Student: A leucine sits on a strand, with prolines nearby, in the site our helical minibinder faces on dihydroneopterin aldolase. What suits such a surface?

The target sequence is: MDRMYVSRLPLLSLVGVYLHEKENPQPLYLDLSIKISLAEAADSDDLEDTLDYSGLCHDIQAAAAREHCNLIERRLTDLLEIVLWDSRVEEVTGRLYKPGAVPGAEISVERTLKRSA

The starting binder is: SEEEEEQIEAVRRMLEELLEINSEEEVREFFEDFLEAFEEANPDSPELVEALEEMFEEVLEEYENR

Computed backbone of the complex, before any changes:
């Protein structure tokens, strides 16, 4: 099955660190692996037959900025649900990175959401 | 403070990365939403909110002059 990838999408997002005034805000980065057929777009060369990855990335960045949440797991899940708004997406796997969440280490979480039958 | 300066610098770097792939208008909207969430979560830090706003305007000025 075909996949579309988005790598290292920067997010201005308030997750977890605002509750501890001594902790620095940190950038978040998102990797996506999106299970979607690319065959129709490859045959037609029609923009309507492919995922609008520019609009998708914008929607994710906008959603990430709107709200605080405590956990990167929650943030990741909410953002992955946006990818599933396109009914052609069968499954999305995302990995959300929070650099510097532990001094000297990079914490990340990975989750897969599948479209229900 | 030094902690506040580190916080401001982290946000500055994120904004600079966002400007590489988004318009100034889009980044302004992201920042305004972020700042609103920050204010709500940190009601006791009005001086840091003001510093973040000042930093954002500096980032945009530098970007426009590049």
């Amino acid at each position: 099955m075909d996949r579309m990838y988005v790598s290292r999408l920067p997010l201005l997002s308030l997750v977890g660190v605002y509750l501890h005034e001594k902790e620095n805000p940190q950038p978040l980065y998102l990797d996506l692996s999106i299970k979607i057929s690319l065959a129709e777009a490859a045959d037609s060369d029609d923009l309507e037959d492919t995922l609008d990855y520019s609009g998708l990335c914008h929607d994710i960045q906008a959603a990430a900025a709107r709200e605080h949440c405590n956990l990167i797991e929650r943030r990741l899940t909410d953002l992955l649900e946006i990818v599933l708004w396109d009914s052609r997406v069968e499954e999305v796997t995302g990995r959300l990175y929070k650099p510097g969440a532990v001094p000297g280490a990079e914490i990340s979480v990975e989750r897969t959401l599948k479209r229900s039958a | 403070s030094e902690e506040e300066e580190e916080q401001i610098e982290a946000v500055r770097r994120m904004l600079e990365e966002l400007l590489e792939i988004n318009s100034e208008e889009e980044v302004r909207e992201f920042f305004e939403d972020f700042l609103e969430a920050f204010e709500e979560a940190n009601p006791d830090s009005p001086e840091l909110v003001e510093a973040l706003e000042e930093m954002f305007e500096e980032v945009l000025e530098e970007y426009e002059n590049r």

Tutor: That leucine is the target's Leu12, initially met by the binder's Met14, Phe31 and Phe34. Every structure and effect we discuss comes from computed predictions, not measurements. Each trial makes substitutions in the best binder so far, which we call the template.

Student: Does p.Glu47Gly improve complementarity with the target?

Tutor: No, predicted binding is about unchanged. Neither glutamate nor glycine at this position in the binder's third helix makes a lasting target contact. The starting design remains the template.

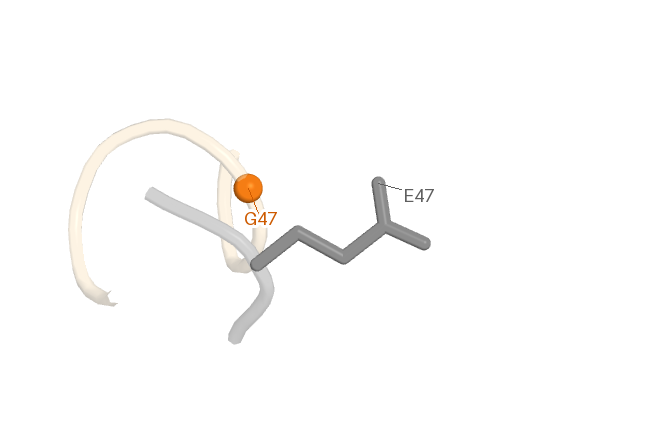
The p.Glu47Gly site, with the old residue gray and the new orange; target residues, blue in close-ups, are too distant to appear. Dashes in these pictures mark polar contacts in a single prediction; the description keeps to bonds found in a majority of the models.

Student: Does p.Met14Val bring about stronger binding than the template's?

Tutor: No, modelled binding roughly matches it. Valine in the first helix keeps methionine's contacts with the target's Leu12 and Pro27, and the binder's Leu18 gains one with target Gln61. A smaller hydrophobic residue seems adequate, but methionine stays.

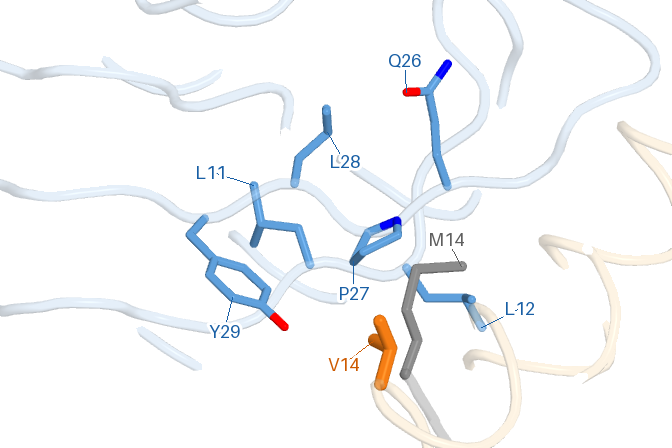
The p.Met14Val site, with target Leu12, Pro27 and Tyr29.

Student: Can the p.Phe34Leu/p.Ala41Phe variant out-bind the template?

Tutor: No, it is predicted to fall short. In the second helix, Phe34 lies against target Leu12, Ser13 and Leu14 and shares a backbone hydrogen bond with Ala65; leucine meets only Leu12 and Gln61. Binder position 41 goes from grazing target Leu14 and Tyr18 to resting on Arg66. The binder also shifts, and neither substitution can be blamed alone.

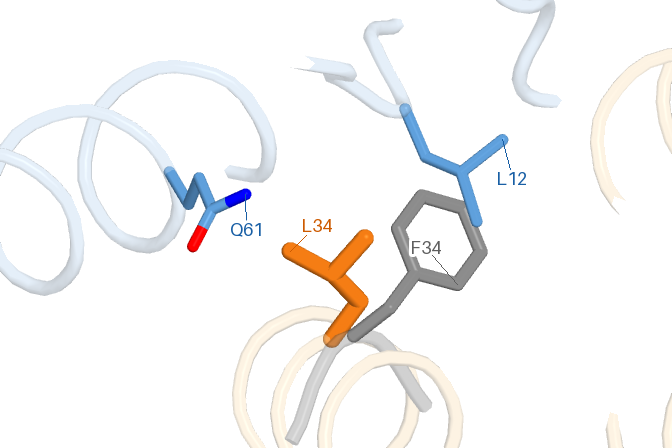
The p.Phe34Leu site, with target Leu12 and Gln61 and the old binder overlaid on the new pose.

Student: Does p.Glu17Phe/p.Phe31Leu push affinity up or down?

Tutor: Down, in the prediction. The first helix's Glu17 forms a salt bridge with target Arg8, hydrogen-bonds to Tyr29 and touches Pro10, whereas phenylalanine merely leans on Arg8. In the second helix, Leu31 only skims target Leu12, which Phe31 presses against. The pose moves, and either loss could matter.

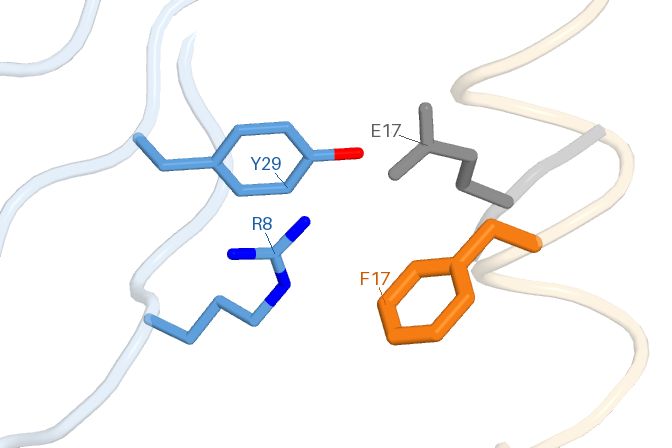
The p.Glu17Phe site, with target Arg8 and Tyr29 and the old binder overlaid on the new pose.

Student: If p.Gln7Ala were adopted, would it be worth keeping?

Tutor: Yes, predicted binding improves greatly. Gln7, in the first helix, lies against the target's loop residues Asn24 and Pro25; alanine touches only Asn24. The binder resettles, bringing its Glu3 to target His20, its Ala10 to Pro27 and its Val11 from Pro25 to Leu12, while its Ile21 leaves Pro10. Trimming the side chain may allow a better seating. This becomes the template.

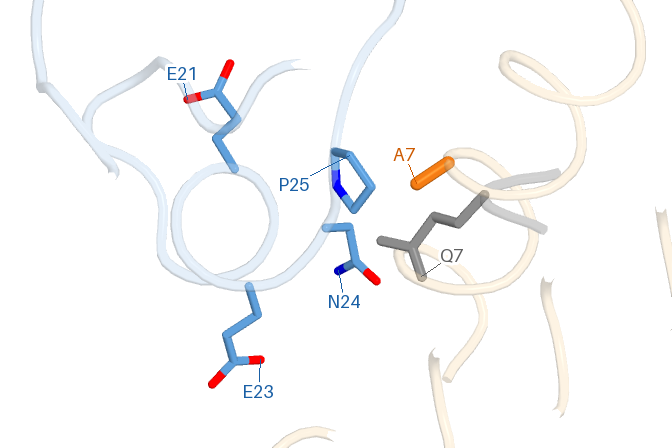
The p.Gln7Ala site, with target Glu23, Asn24 and Pro25.

Student: Does p.Ala41Leu improve the fit at the interface?

Tutor: No, computed binding worsens sharply. Both residues meet target Arg66 from the end of the second helix, but the binder's Ala37 loses target Ala62. The extra bulk may prop the helices apart.

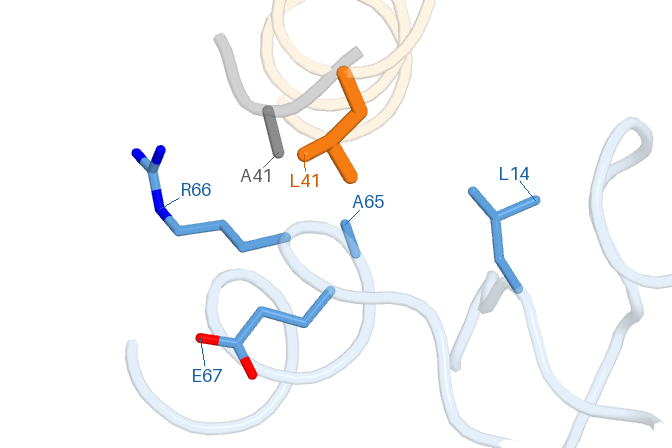
The p.Ala41Leu site, with target Leu14, Ala65 and Arg66.

Student: Does p.Met14Phe give stronger binding than the template's?

Tutor: Yes, stronger binding is predicted. Phenylalanine touches the same target residues as methionine in this pose: Pro10, Leu12, Pro27 and Tyr29. The binder's Phe31 gains contact with Leu12, although its Glu17 loses its bonds to target Arg8 and Tyr29. Valine only ties in the earlier pose, so a broad ring may cover this hydrophobic patch better than either aliphatic chain. We carry Phe14 forward.

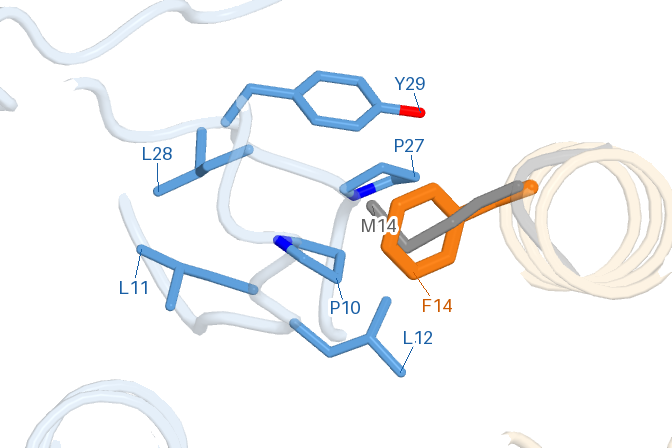
The p.Met14Phe site, with target Pro10, Leu12, Pro27 and Tyr29.

Student: Can p.Leu18Asn/p.Glu40Asp out-bind that template?

Tutor: No, it falls short in the model. Leu18 in the first helix rests on target Pro10, while asparagine only brushes Pro10 and Tyr29. In the second helix, Asp40 forms a salt bridge with target Arg66, which Glu40 hardly reaches. This trial alone cannot separate the effects.

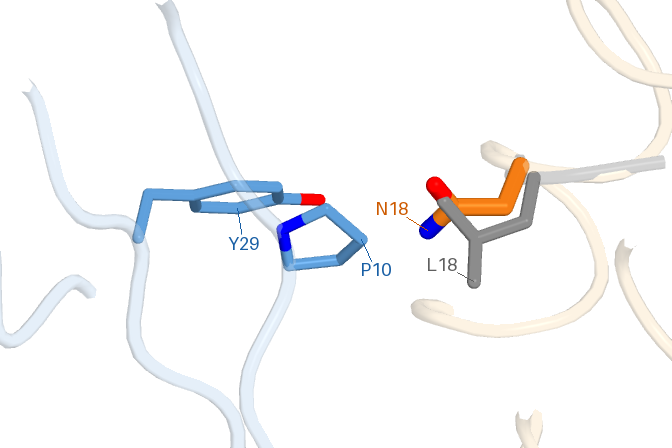
The p.Leu18Asn site, with target Pro10 and Tyr29.

Student: Which way does p.Glu40Asp alone push affinity?

Tutor: Neither way, the prediction suggests. The salt bridge to target Arg66 again replaces a marginal contact, without clear benefit, perhaps because water competes for exposed charges. That points to p.Leu18Asn as the likely cost in the previous pair. Glu40 stays.

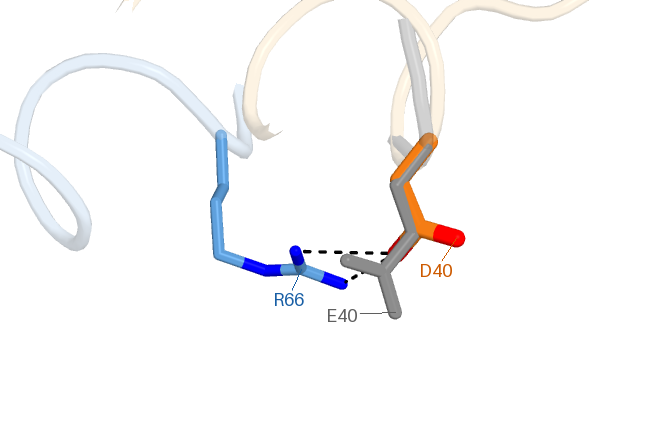
The p.Glu40Asp site, with target Arg66.

Student: Would p.Phe31Val be worth keeping?

Tutor: No, expected binding declines steeply. Phe31 reaches target Leu12, while valine holds no target contact. New contacts from binder Glu17 to target Tyr29 and binder Leu52 to target Pro25 do not compensate. The ring may also brace the binder's own helices.

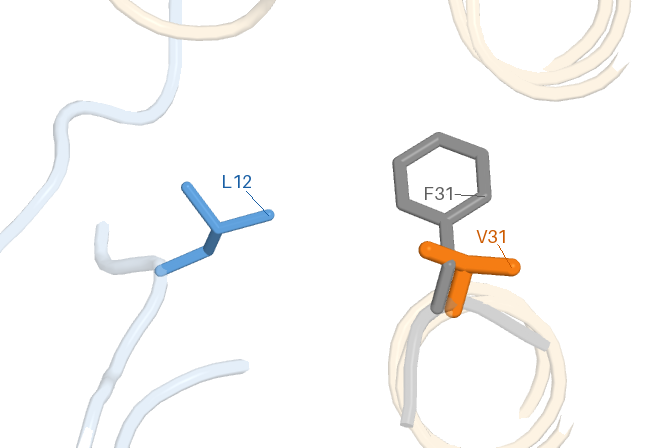
The p.Phe31Val site, with target Leu12.

Student: Does p.Leu18Glu improve complementarity?

Tutor: No, predicted binding is far worse. The variant cannot be placed reliably, so its contacts are unknown. Leucine covers target Pro10, and together with the asparagine result, this suggests that the proline ring prefers a nonpolar partner.

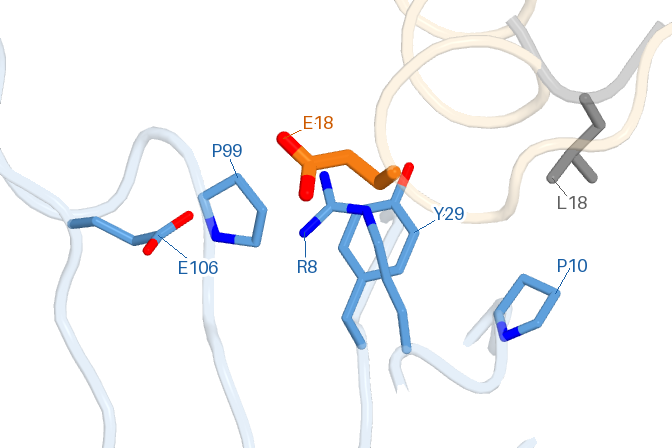
The p.Leu18Glu variant overlaid on the earlier pose, with target Arg8, Pro10 and Tyr29.

Student: Does p.Leu48Tyr bring about stronger binding?

Tutor: No, modelled binding weakens. From the third helix, Leu48 just skirts target Glu23, Asn24 and Pro25. Tyrosine lies against the latter two and hydrogen-bonds to Asn24, but the binder's Asn42 loses its hydrogen bond to the backbone of target Arg66. A gain on one side may disturb the other.

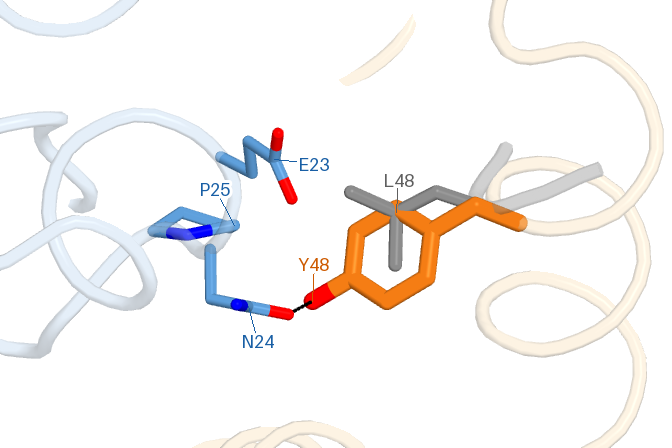
The p.Leu48Tyr site, with target Glu23, Asn24 and Pro25.

Student: Can the p.Glu40Pro variant out-bind the template?

Tutor: No, the prediction is about a tie. The faint contact with target Arg66 disappears, as does that between binder Phe31 and target Leu12. Proline often disrupts helices, but may be tolerated this near the end of one. The template is unchanged.

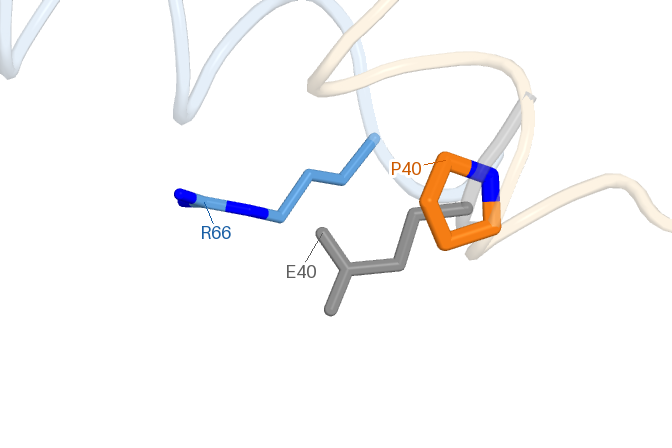
The p.Glu40Pro site, with target Arg66.

Student: What is your view on p.Phe38Val/p.Asn42Val: affinity up or down?

Tutor: Far down, as computed. Phe38 in the second helix spans target Leu14 and Pro25, while valine reaches only Leu14. In the following loop, Val42 cannot replace Asn42's hydrogen bond to the backbone of target Arg66. The binder shifts, its Glu3 leaving target His20 and its Ala41 leaving Arg66. Either substitution, or both, could be responsible.

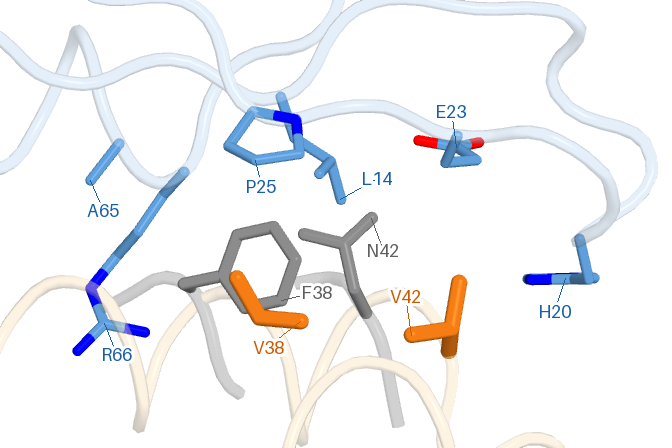
The p.Phe38Val/p.Asn42Val sites, with target Leu14, Pro25 and Arg66.

Student: If p.Phe30Tyr/p.Phe34Lys were adopted, would it be worth keeping?

Tutor: No, predicted binding drops heavily, and no dependable arrangement emerges. In the template's second helix, Phe30 covers target Pro10, Leu12 and Gln61, and Phe34 covers target Leu12, Pro25 and Ala65. Burying a hydroxyl or a charge there is plausibly costly, though their shares are unknown.

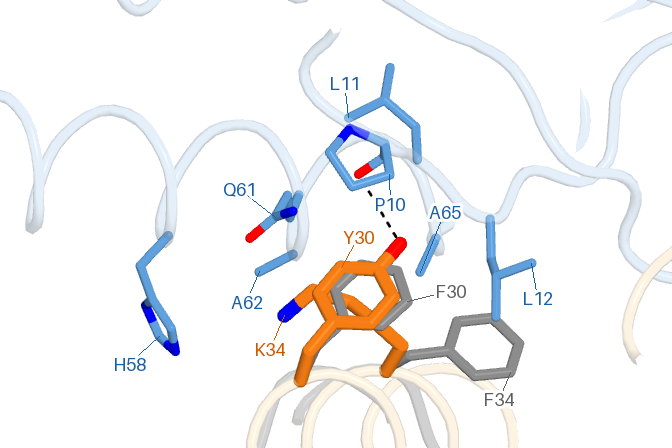
The p.Phe30Tyr/p.Phe34Lys sites, with target Pro10, Leu12, Gln61 and Ala65.

Student: Does p.Leu52Ile improve the fit with the target?

Tutor: No, computed binding worsens. Isoleucine in the third helix settles against target Pro25, which leucine only grazes, while binder Phe31 loses target Leu12. That same loss is harmless with p.Glu40Pro, so the contacts do not explain this result.

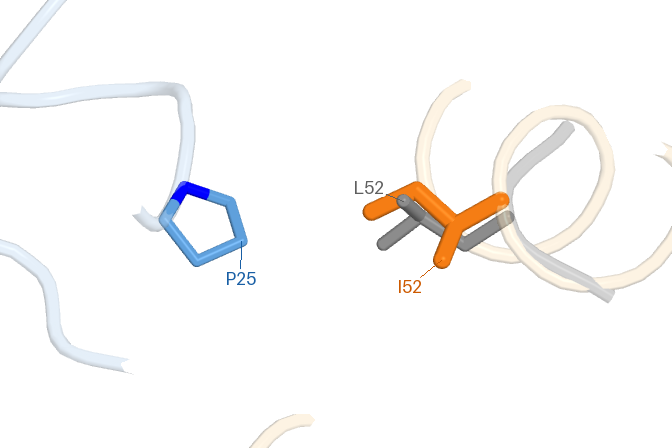
The p.Leu52Ile site, with target Pro25.

Student: Does p.Ala7Lys/p.Phe30Trp produce stronger binding?

Tutor: No, much weaker binding is predicted, with no trustworthy placement. The template's Ala7 sits against target Asn24, and its Phe30 against Pro10, Leu12 and Gln61. Both replacements are larger, so crowding is plausible at either position.

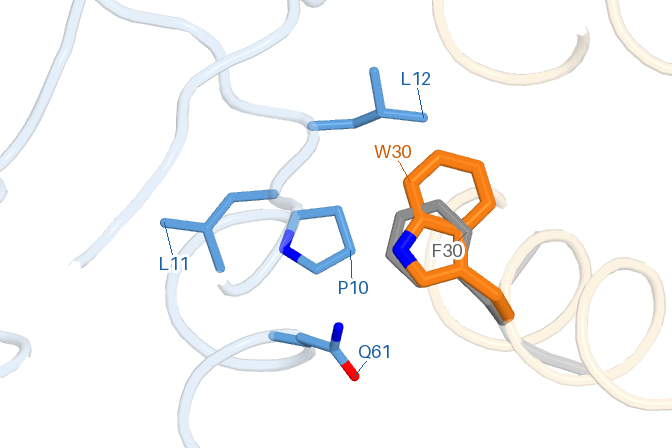
The p.Phe30Trp site overlaid on the earlier pose, with target Pro10, Leu11, Leu12 and Gln61.

Student: Can p.Ala10Trp/p.Asp33Asn out-bind the template?

Tutor: Yes, it is predicted to. Ala10 in the first helix scarcely reaches target Pro27, whereas tryptophan spreads across Gln26, Pro27 and Pro99. In the second helix, Asp33 touches and hydrogen-bonds to target His58; asparagine bonds to that residue's backbone. The binder's Ala37 gains target Arg66, while its Phe31 loses Leu12. The wider coverage, the altered bond or both may help, and both substitutions enter the template.

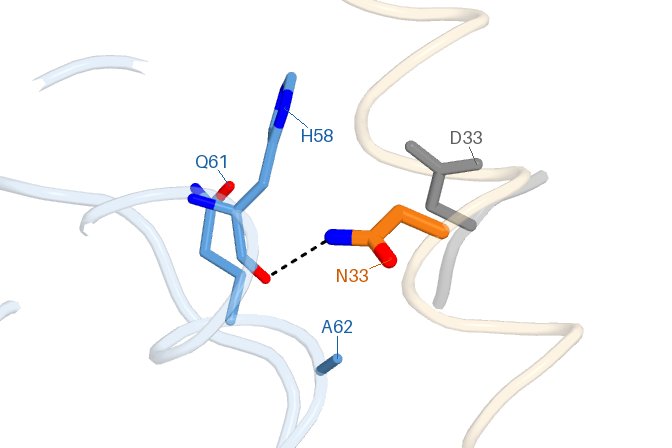
The p.Asp33Asn site, with target His58, Gln61 and Ala62.

Student: Does p.Phe30Val move affinity up or down?

Tutor: Down by a lot, in the model. Phe30 now contacts target Pro10, Leu11, Leu12 and Gln61, and valine keeps only Gln61. As the pose shifts, the binder's Leu18, Asn33 and Phe34 lose contacts with target Pro10, His58 and Ala65, respectively. The ring appears to hold its neighbours in place.

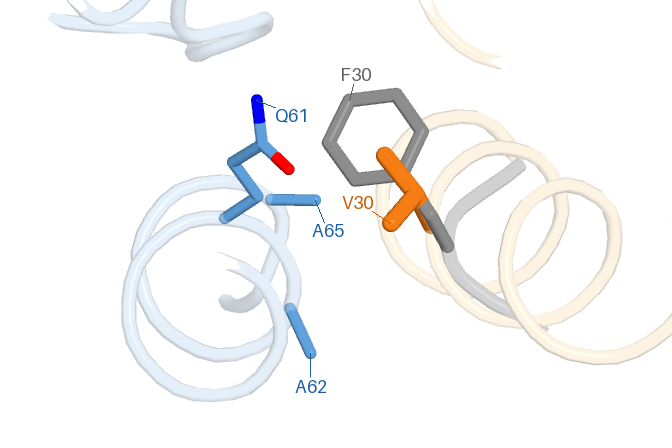
The p.Phe30Val site, with target Gln61, Ala62 and Ala65 and the old binder overlaid on the new pose.

Student: Which design comes out best overall?

Tutor: The one carrying p.Gln7Ala/p.Ala10Trp/p.Met14Phe/p.Asp33Asn. Its predicted binding is far better than the starting design's, and its interface is modelled with confidence.

Its sequence is: SEEEEEAIEWVRRFLEELLEINSEEEVREFFENFLEAFEEANPDSPELVEALEEMFEEVLEEYENR

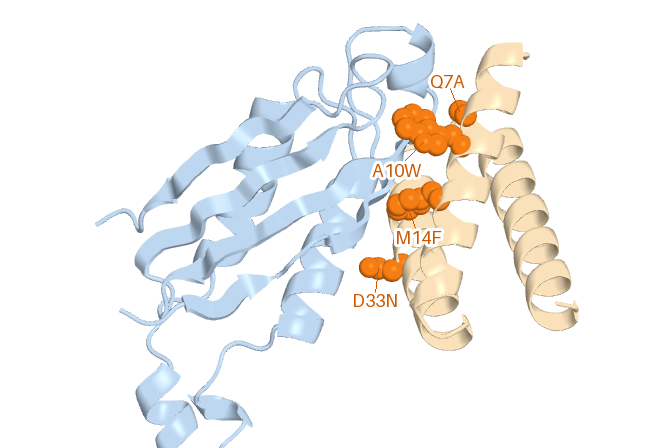
The final complex, with the target pale blue, the binder pale orange and side chains that differ from the start as orange spheres.

Student: So what does this target want from a binder?

Tutor: The predictions favor hydrophobic cover over the target's Leu12 and the surrounding Pro10, Pro25 and Pro27. Binder phenylalanines at 14, 30 and 34 supply much of it, joined by Val11, Leu18 and Phe38, with Phe31 perhaps supporting the fold. They also favor small residues at binder positions 7 and 41, facing target Asn24 and Arg66.

At the edges, the binder's Trp10 and Asn33 are favored as a pair, and its Asn33 and Asn42 hydrogen-bond to the target's backbone. The evidence for binder positions 34, 38 and 42 likewise comes from paired substitutions, so their individual needs are less certain.

The predictions argue against shrinking the binder's rings at 30 or 31, making position 18 polar, or adding bulk at 41. Extra contacts from positions 40, 48 and 52 bring no predicted gain, so preserving the seating of the hydrophobic centre appears to matter more than simply adding contacts.